# Mutating a minibinder against phosphoribosylglycinamide formyltransferase

The target is phosphoribosylglycinamide formyltransferase from Vagococcus carniphilus.

Target sequence: MRFAVFASGNGSNFEAILKAVKRNEISAELVCLFSDKSTSYAVQRAKDNGVPYFILEKESKQTKEEYETKLVYLMKKEKVDCVVLAGYMRILGKTFLTAYPNRVINIHPSLLPNFPGKYGIKDAFDRGVKKTGITIHQVDDGIDTGPIIFQKEIETKDFKTLEELEEKIHELEHKYYPIVIEEFVRELMTE

Starting binder sequence: MTYAEIEAEMERIAEEARDLLRNATGADQSAVDELMELVELAVHGKFDIDGQDERLAELRKKYPEDDALIERVFKLGDEWYAVYAQLF

The predicted pose of the binder on its target:
């Protein structure tokens, strides 16, 4: 079982996943990091740890289908069996998901279906909700709409600033995403 | 970067795009107006990066004489999302 991590930005979840792999807590091979942004710090984390990485920036006149055709080719060439999204900003479309059916998982910093989209932590904080958390789910054909695999809830009353809530959410992500990835890859190996 | 630094840089890029559009004196005003709307929707979290790309592709078809302006807005939008992506 060979997996890739996709990230567009900081890549702190990628680093947590990599640490779990190095501790033999994930039974699958982490074969590469992929980023759609050359400026992604996740790429630097891959470099620093000797992990193969690939960058494919989308060109302004390139269609989503054209972009994903290249991405599918790259993932198949590297013999990637499943994909772990970890701060990947683009929505995977039909071209990619048809090539990797039921082979993609994502983490989102809210209790889905509440606060979908990119501003989940900030939206929850600004609205003063009593509870928030993280959701790990399969990706099938929509923004944050695939089958939920795992959720972890927290109460917001203990956090006075957005930064405090963000730190706690990232702590939960780093703790639970490697655990859920191991469960996911083990299930794929029994198919 | 801190959250505050990321937000400040995103705002700087958004303002650069607004200034570009305010100063686009040779462009079709309808194109300028639609590009300004796109900038404001993106800044307020109404579009993700794929939504922005799709809208810009539509605008290239609608305003073929304004391709250079549209490309400059695309590049600023791409920079904006690269900074925003640092949160993740």
């Amino acid at each position: 079982m060979r997996f890739a991590v996709f990230a567009s930005g900081n890549g702190s979840n990628f680093e947590a996943i990599l640490k779990a792999v190095k501790r033999n807590e994930i039974s699958a091979e982490l074969v590469c990091l992929f980023s759609d942004k050359s400026t992604s710090y996740a790429v630097q984390r891959a470099k620093d740890n000797g992990v193969p990485y690939f960058i494919l920036e989308k060109e302004s006149k390139q269609t989503k289908e054209e972009y994903e055709t290249k991405l599918v080719y790259l993932m198949k060439k590297e013999k990637v069996d499943c994909v772990v999204l970890a701060g990947y900003m683009r929505i995977l479309g039909k071209t990619f998901l048809t090539a990797y059916p039921n082979r993609v998982i994502n983490i989102h910093p809210s209790l889905l279906p509440n606060f979908p989209g990119k501003y989940g932590i900030k939206d929850a904080f600004d609205r003063g909700v009593k509870k928030t958390g993280i959701t790990i789910h399969q990706v099938d054909d929509g923004i944050d709409t695939g089958p939920i695999i795992f959720q972890k809830e927290i109460e917001t009353k203990d956090f006075k600033t957005l930064e405090e809530l963000e730190e706690k959410i990232h702590e939960l992500e780093h703790k639970y995403y490697p655990i859920v990835i191991e469960e996911f890859v083990r299930e794929l190996m029994t198919e | 970067m801190t959250y505050a630094e990321i937000e400040a840089e995103m705002e700087r890029i958004a303002e650069e795009a607004r200034d570009l559009l305010r100063n686009a004196t040779g462009a079709d005003q309808s194109a300028v107006d639609e590009l300004m709307e796109l900038v404001e929707l993106a800044v307020h979290g109404k579009f993700d990066i794929d939504g922005q790309d799709e809208r810009l592709a539509e605008l290239r078809k609608k305003y073929p004489e304004d391709d250079a302006l549209i490309e400059r807005v695309f590049k600023l939008g791409d920079e904006w999302y690269a900074v925003y992506a640092q949160l993740f």

All structures and binding outcomes here are computed, and none has been measured.

## Trial 1

Problem: Y3, in the binder's first helix, rests against target L162 and E166. What does Y to K at position 3 do?

Solution: Predicted binding is weaker, so the starting design stays. K3 forms salt bridges with target E163 and E166, but among other shifts, binder D53 loses its bridge to target R90. The new charge pairs may not repay such losses.

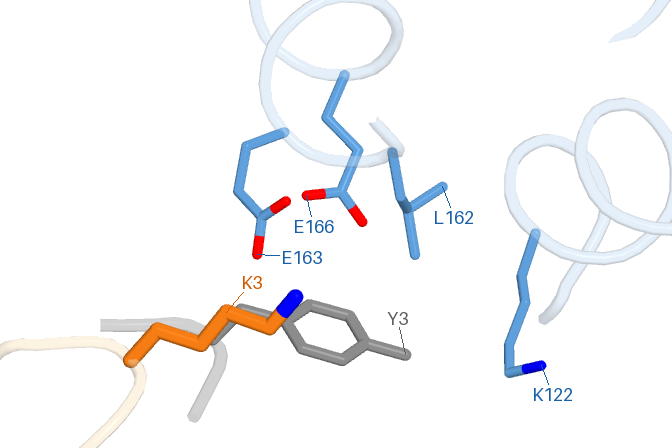
Y to K at position 3, with the old side chain gray, the new one orange, and target K122, L162, E163 and E166 blue. The close-ups each come from a single predicted structure, whose polar contacts are dashed; the description keeps to bonds found in a majority of the models.

## Trial 2

Problem: Binder D78, in helix 4, makes a salt bridge with target K37. How does D to L at position 78 fare?

Solution: It comes out far behind in the prediction, with no reliable placement on the target. Leucine cannot pair with lysine's charge and probably suits this polar spot poorly.

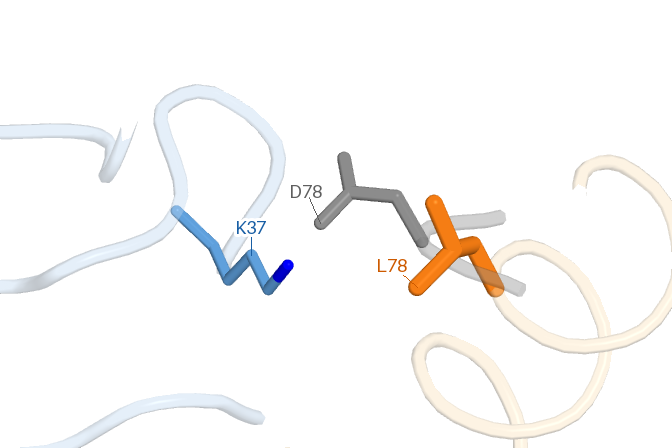
D to L at position 78, beside target K37.

## Trial 3

Problem: In binder helix 4, E71 hydrogen-bonds to target S60, and L87 grazes target H170. What follows from E to M at position 71 with L to Q at position 87?

Solution: The variant is a much poorer predicted binder, and its position is uncertain. Losing the hydrogen bond could matter, but neither mutation is tested alone.

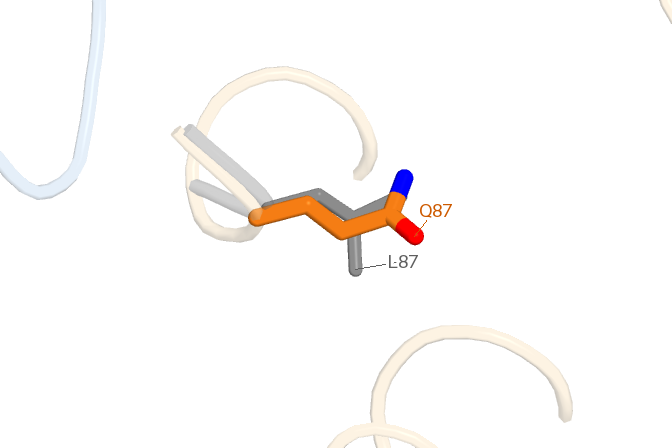
L to Q at position 87, with no target residue near enough to draw.

## Trial 4

Problem: Binder D53, in helix 3, forms salt bridges with target K58 and R90, while the binder's terminal F88 lies against target M89. What is the effect of D to Q at position 53 plus F to L at position 88?

Solution: The pair is predicted to destabilize the complex greatly, and no dependable arrangement emerges. The missing charge, the missing ring or both may be responsible.

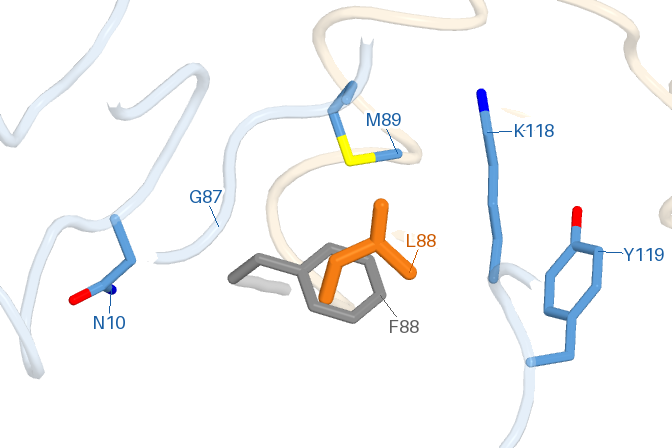
F to L at position 88, overlaid on the earlier design's pose, with target N10, G87, M89, K118 and Y119.

## Trial 5

Problem: What happens with only D to L at position 53, replacing the binder's partner for target K58 and R90?

Solution: Predicted binding is weaker, and the model cannot place the binder with confidence. These basic target residues probably favor a negative charge here.

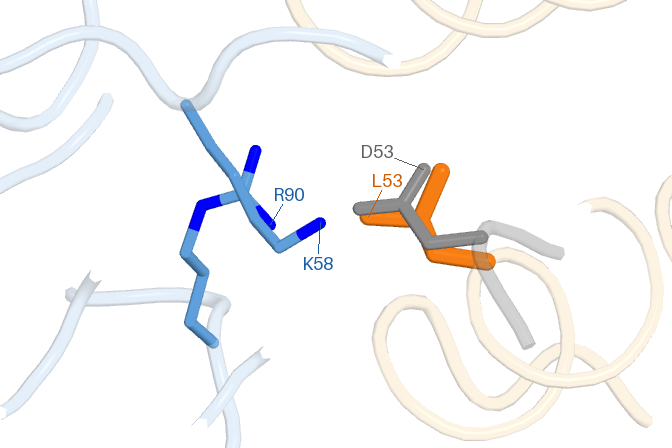
D to L at position 53, near target K58 and R90.

## Trial 6

Problem: Binder I49, in helix 3, leans on target R90, and binder A85, in helix 4, meets target S8 and M89. How does I to L at position 49 with A to G at position 85 compare?

Solution: It falls far behind in the prediction and yields no trustworthy structure of the complex. Leucine branches differently, and glycine removes a methyl group and can loosen a helix, so either could spoil the fit.

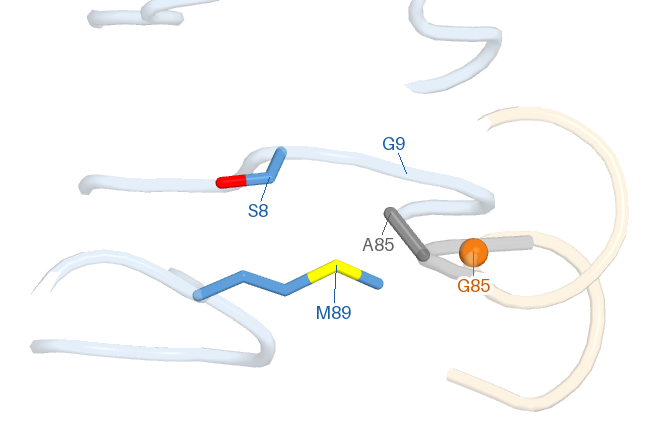
A to G at position 85, with target S8, G9 and M89.

## Trial 7

Problem: Binder D50, in helix 3, hydrogen-bonds to the backbone of target I91. What comes of D to Y at position 50?

Solution: The result is a poorer predicted binder. Y50 lies against target K64 and R90 without the backbone bond, and binder R60 loses its hydrogen bond to target S60. A small acid seems to suit this basic patch better than a ring.

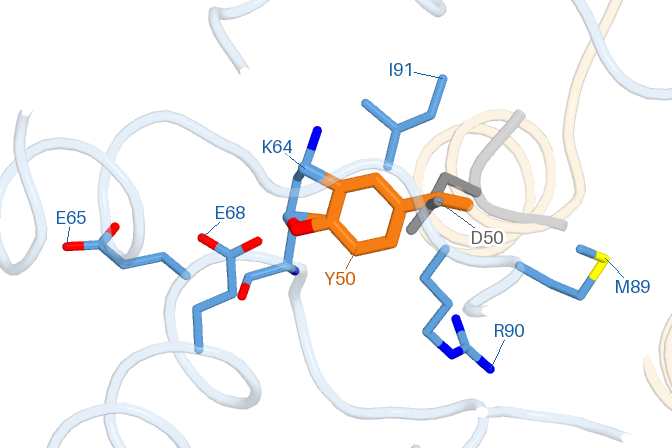
D to Y at position 50, among target residues including K64, R90 and I91.

## Trial 8

Problem: Binder Y3 contacts target L162 and E166, and binder loop residue D48 brushes target I91, K118 and I143. Where does Y to K at position 3 with D to P at position 48 rank?

Solution: It comes out behind in the prediction, leaving the start as the best design so far. Its contacts are too uncertain to read. Proline may strain the loop, but the lysine is already unfavorable alone.

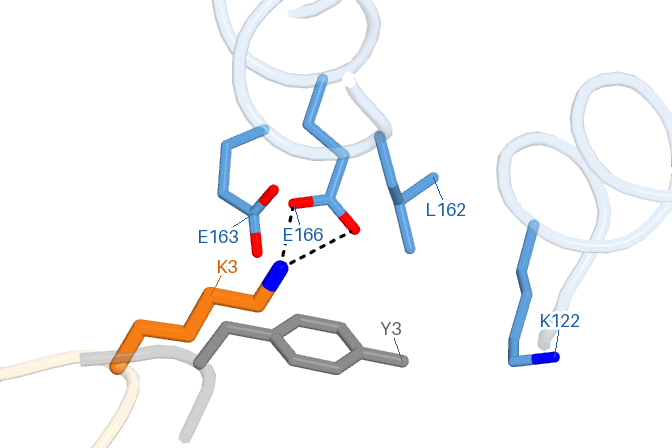
Y to K at position 3, with target K122, L162, E163 and E166.

## Trial 9

Problem: Binder F74, in helix 4, sits against target S60, and binder Y3 against target L162 and E166. What does Y to K at position 3 do alongside F to H at position 74?

Solution: Predicted binding is stronger, and both mutations are carried forward. K3 bridges to target E163 and E166, and H74 still meets target S60. Elsewhere, binder D50, A82 and Q86 gain contacts with target I91, K37 and N10, respectively. Losses include the bridge from binder D78 to target K37, so that bridge alone may not explain trial 2.

Only H74 separates this variant from trial 1, so histidine helps when K3 is present. Perhaps a more polar ring suits the serine's surroundings.

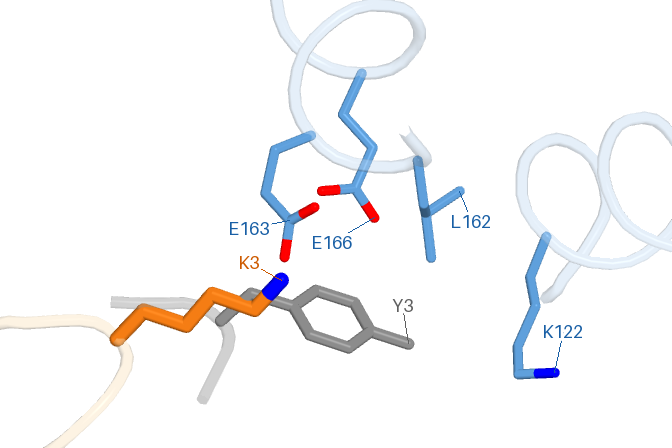
Y to K at position 3, shown with target K122, L162, E163 and E166.

## Trial 10

Problem: Binder I49 and D50 both touch target R90, and D50 also bridges to target K64 and bonds to the target's I91 backbone. What results from I to E at position 49 and D to E at position 50?

Solution: Together they are predicted to destabilize the complex. E49 bridges to target K37 and R90 but approaches the like charge of target D36. E50 bridges to target K64 and R90 but lacks the backbone bond. Repulsion or the lost bond may outweigh the added charge pairs.

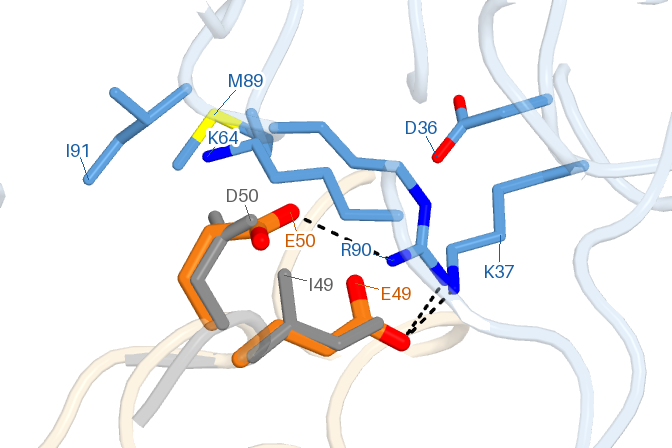
I to E at position 49 and D to E at position 50, with target D36, K37, K64, M89, R90 and I91.

## Trial 11

Problem: Binder F88 rests on target M89. How does F to R at position 88 fare?

Solution: Predicted binding is about the same, and F88 stays. R88 only skims target N10, S12, G87, I107 and P109, while binder Y84 regains a hydrogen bond to the backbone of target K118. That bond may offset the lost packing.

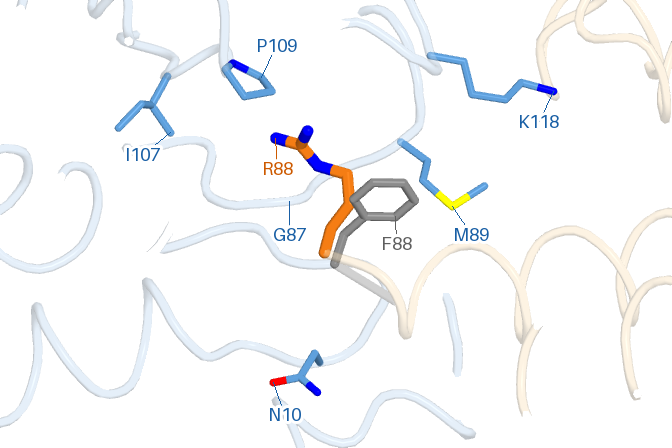
F to R at position 88, with target N10, G87, M89, I107, P109 and K118.

## Trial 12

Problem: In binder helix 4, A82 touches target K37, while A85 touches target S8 and shares a backbone hydrogen bond with target N10. What do A to Y at position 82 and A to N at position 85 do?

Solution: They make a poorer predicted binder. Y82 hydrogen-bonds to target D36 and R90, and N85 meets target M89, but binder Q86 loses its backbone bond to target N10 and binder F88 leaves target M89. One or both larger side chains may crowd the end of the helix.

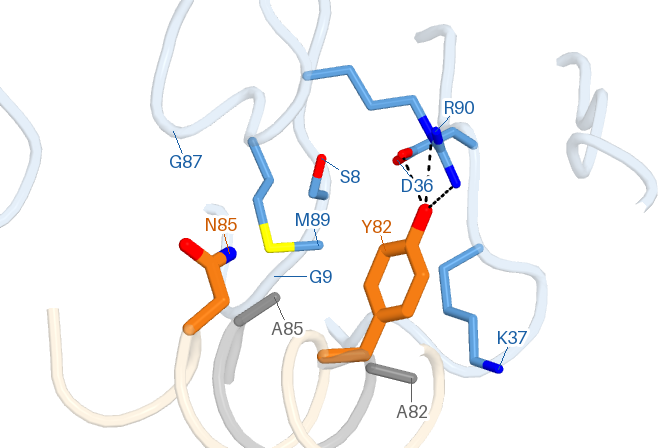
A to Y at position 82 and A to N at position 85, with target residues including S8, D36, K37, M89 and R90.

## Trial 13

Problem: Binder H74 lies against target S60. What follows from H to Y at position 74?

Solution: The variant comes out ahead in the prediction and becomes the best design so far. Y74 keeps the serine contact and hydrogen-bonds to the backbone of target K58, a plausible source of the gain. Binder Y81 now presses on target D36, and binder D78 recovers its bridge to target K37, though close to the negative target E57.

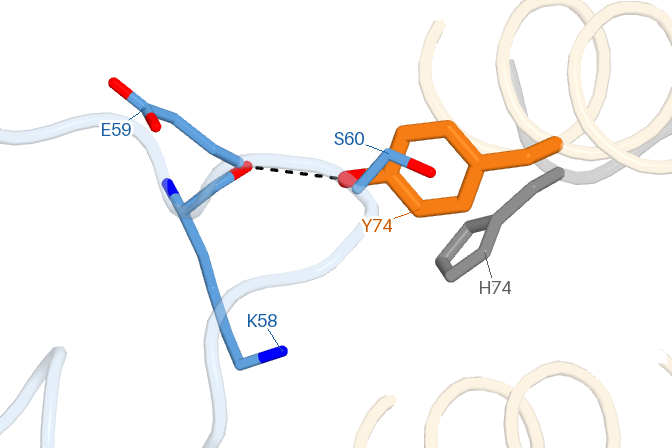
H to Y at position 74, beside target K58, E59 and S60.

## Trial 14

Problem: Binder loop residue K46 has no lasting target contact. Binder Y81, in helix 4, hydrogen-bonds to target S8 and D36 and nestles against D36, K37 and M89. What is the effect of K to F at position 46 with Y to L at position 81?

Solution: Predicted binding is much weaker. F46 finds no steady partner, and L81 scarcely reaches target K37. Binder D50 and Y84 also lose hydrogen bonds to target I91 and Y119, respectively. Removing tyrosine's ring and hydroxyl is a plausible cause, although the mutations are not separated.

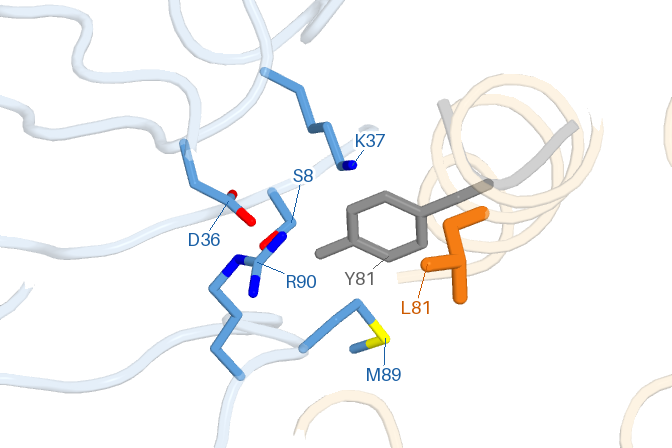
Y to L at position 81, with target S8, D36, K37, M89 and R90.

## Trial 15

Problem: Binder R60, in helix 3, can hydrogen-bond to target S60 and lies against target K61, despite their like charges. What does R to L at position 60 do?

Solution: It is predicted to destabilize the complex greatly. L60 holds no steady contact, and the binder shifts. Binder D53 and D67 lose bridges to target R90 and K61, and binder Y74 loses its bond to target K58. Arginine may help seat the binder, which would outweigh the repulsion.

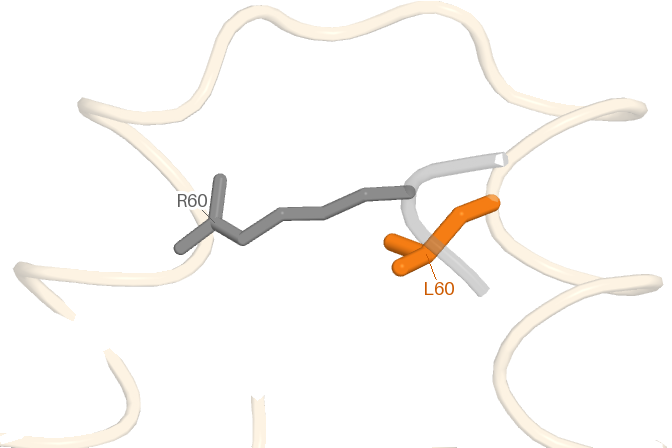
R to L at position 60, with the old binder overlaid on the new pose and no target residue near enough to draw.

## Trial 16

Problem: Binder D53 bridges to target K58 and R90, while binder Y74 bonds to the target's K58 backbone and touches its S60. How does D to E at position 53 with Y to H at position 74 compare?

Solution: This is a better predicted binder, and both mutations are kept. E53 holds the same bridges, and H74 touches target S60 without the backbone bond. Only E53 distinguishes this variant from the lower-ranked design of trial 9, so the gain points to glutamate. Its longer reach may improve the bridges' geometry, though its unchanged partners do not explain the result.

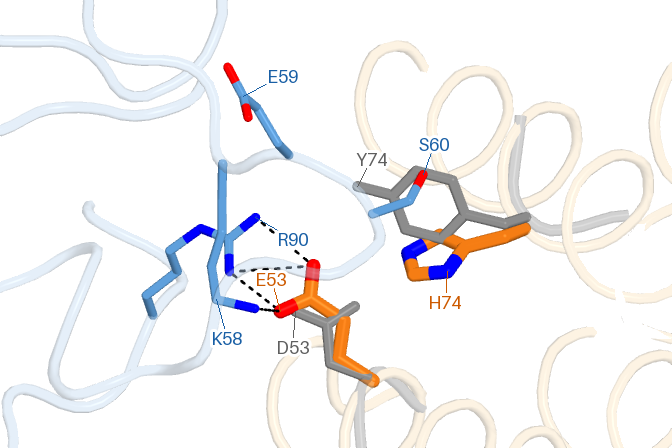
D to E at position 53 and Y to H at position 74, with target K58, E59, S60 and R90.

## Trial 17

Problem: Binder loop residue F47 makes only glancing contact with target K118 and Y119. What comes of F to M at position 47?

Solution: It comes out behind in the prediction, so F47 stays. M47 has no lasting target contact. Binder K46, which in the best design so far touches target Y119 and bridges to target D123, loses both, and binder Y81 no longer packs against target D36. The ring may support the loop's shape.

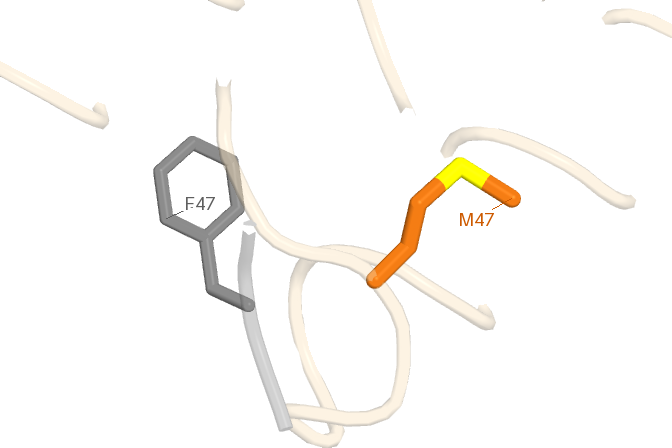
F to M at position 47, with the old binder overlaid on the new pose and no target residue within drawing range.

## The best design and what the target favors

The design from trial 16 is the overall best and a far better predicted binder than the start. It carries Y to K at position 3, D to E at position 53 and F to H at position 74.

Final binder sequence: MTKAEIEAEMERIAEEARDLLRNATGADQSAVDELMELVELAVHGKFDIDGQEERLAELRKKYPEDDALIERVHKLGDEWYAVYAQLF

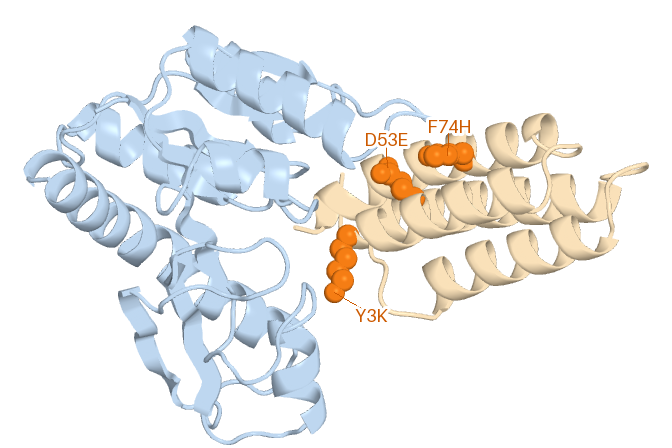
The whole final complex, with the target pale blue, the binder pale orange and the side chains that differ from the start as orange spheres.

The predictions favor acids facing the target's basic residues. In binder helix 3, D50 meets target K64 and the I91 backbone, and position 53, preferably glutamate, meets target K58 and R90. Binder I49 and R60 pack against target R90 and K61. In helix 4, binder D67 and E71 engage target K61 and S60, and aspartate is preferred to leucine at position 78.

Along helix 4, the predictions also favor polar rings: histidine or tyrosine at 74, and Y81 against target S8, D36, K37 and M89. Binder Y84 covers target M89 and Y119. Alanines appear to suit positions 82 and 85, although the evidence there, as at 49, 71 and 81, comes from paired mutations. Binder F47 may hold K46 toward target D123, and position 88 tolerates arginine. Binder K3 pairs with target E166 but shows no benefit alone.

The changes to avoid, on these predictions, are hydrophobic replacements for charged interface residues, extra bulk at 82 and 85 together, and trading the backbone bond of binder D50 for other contacts.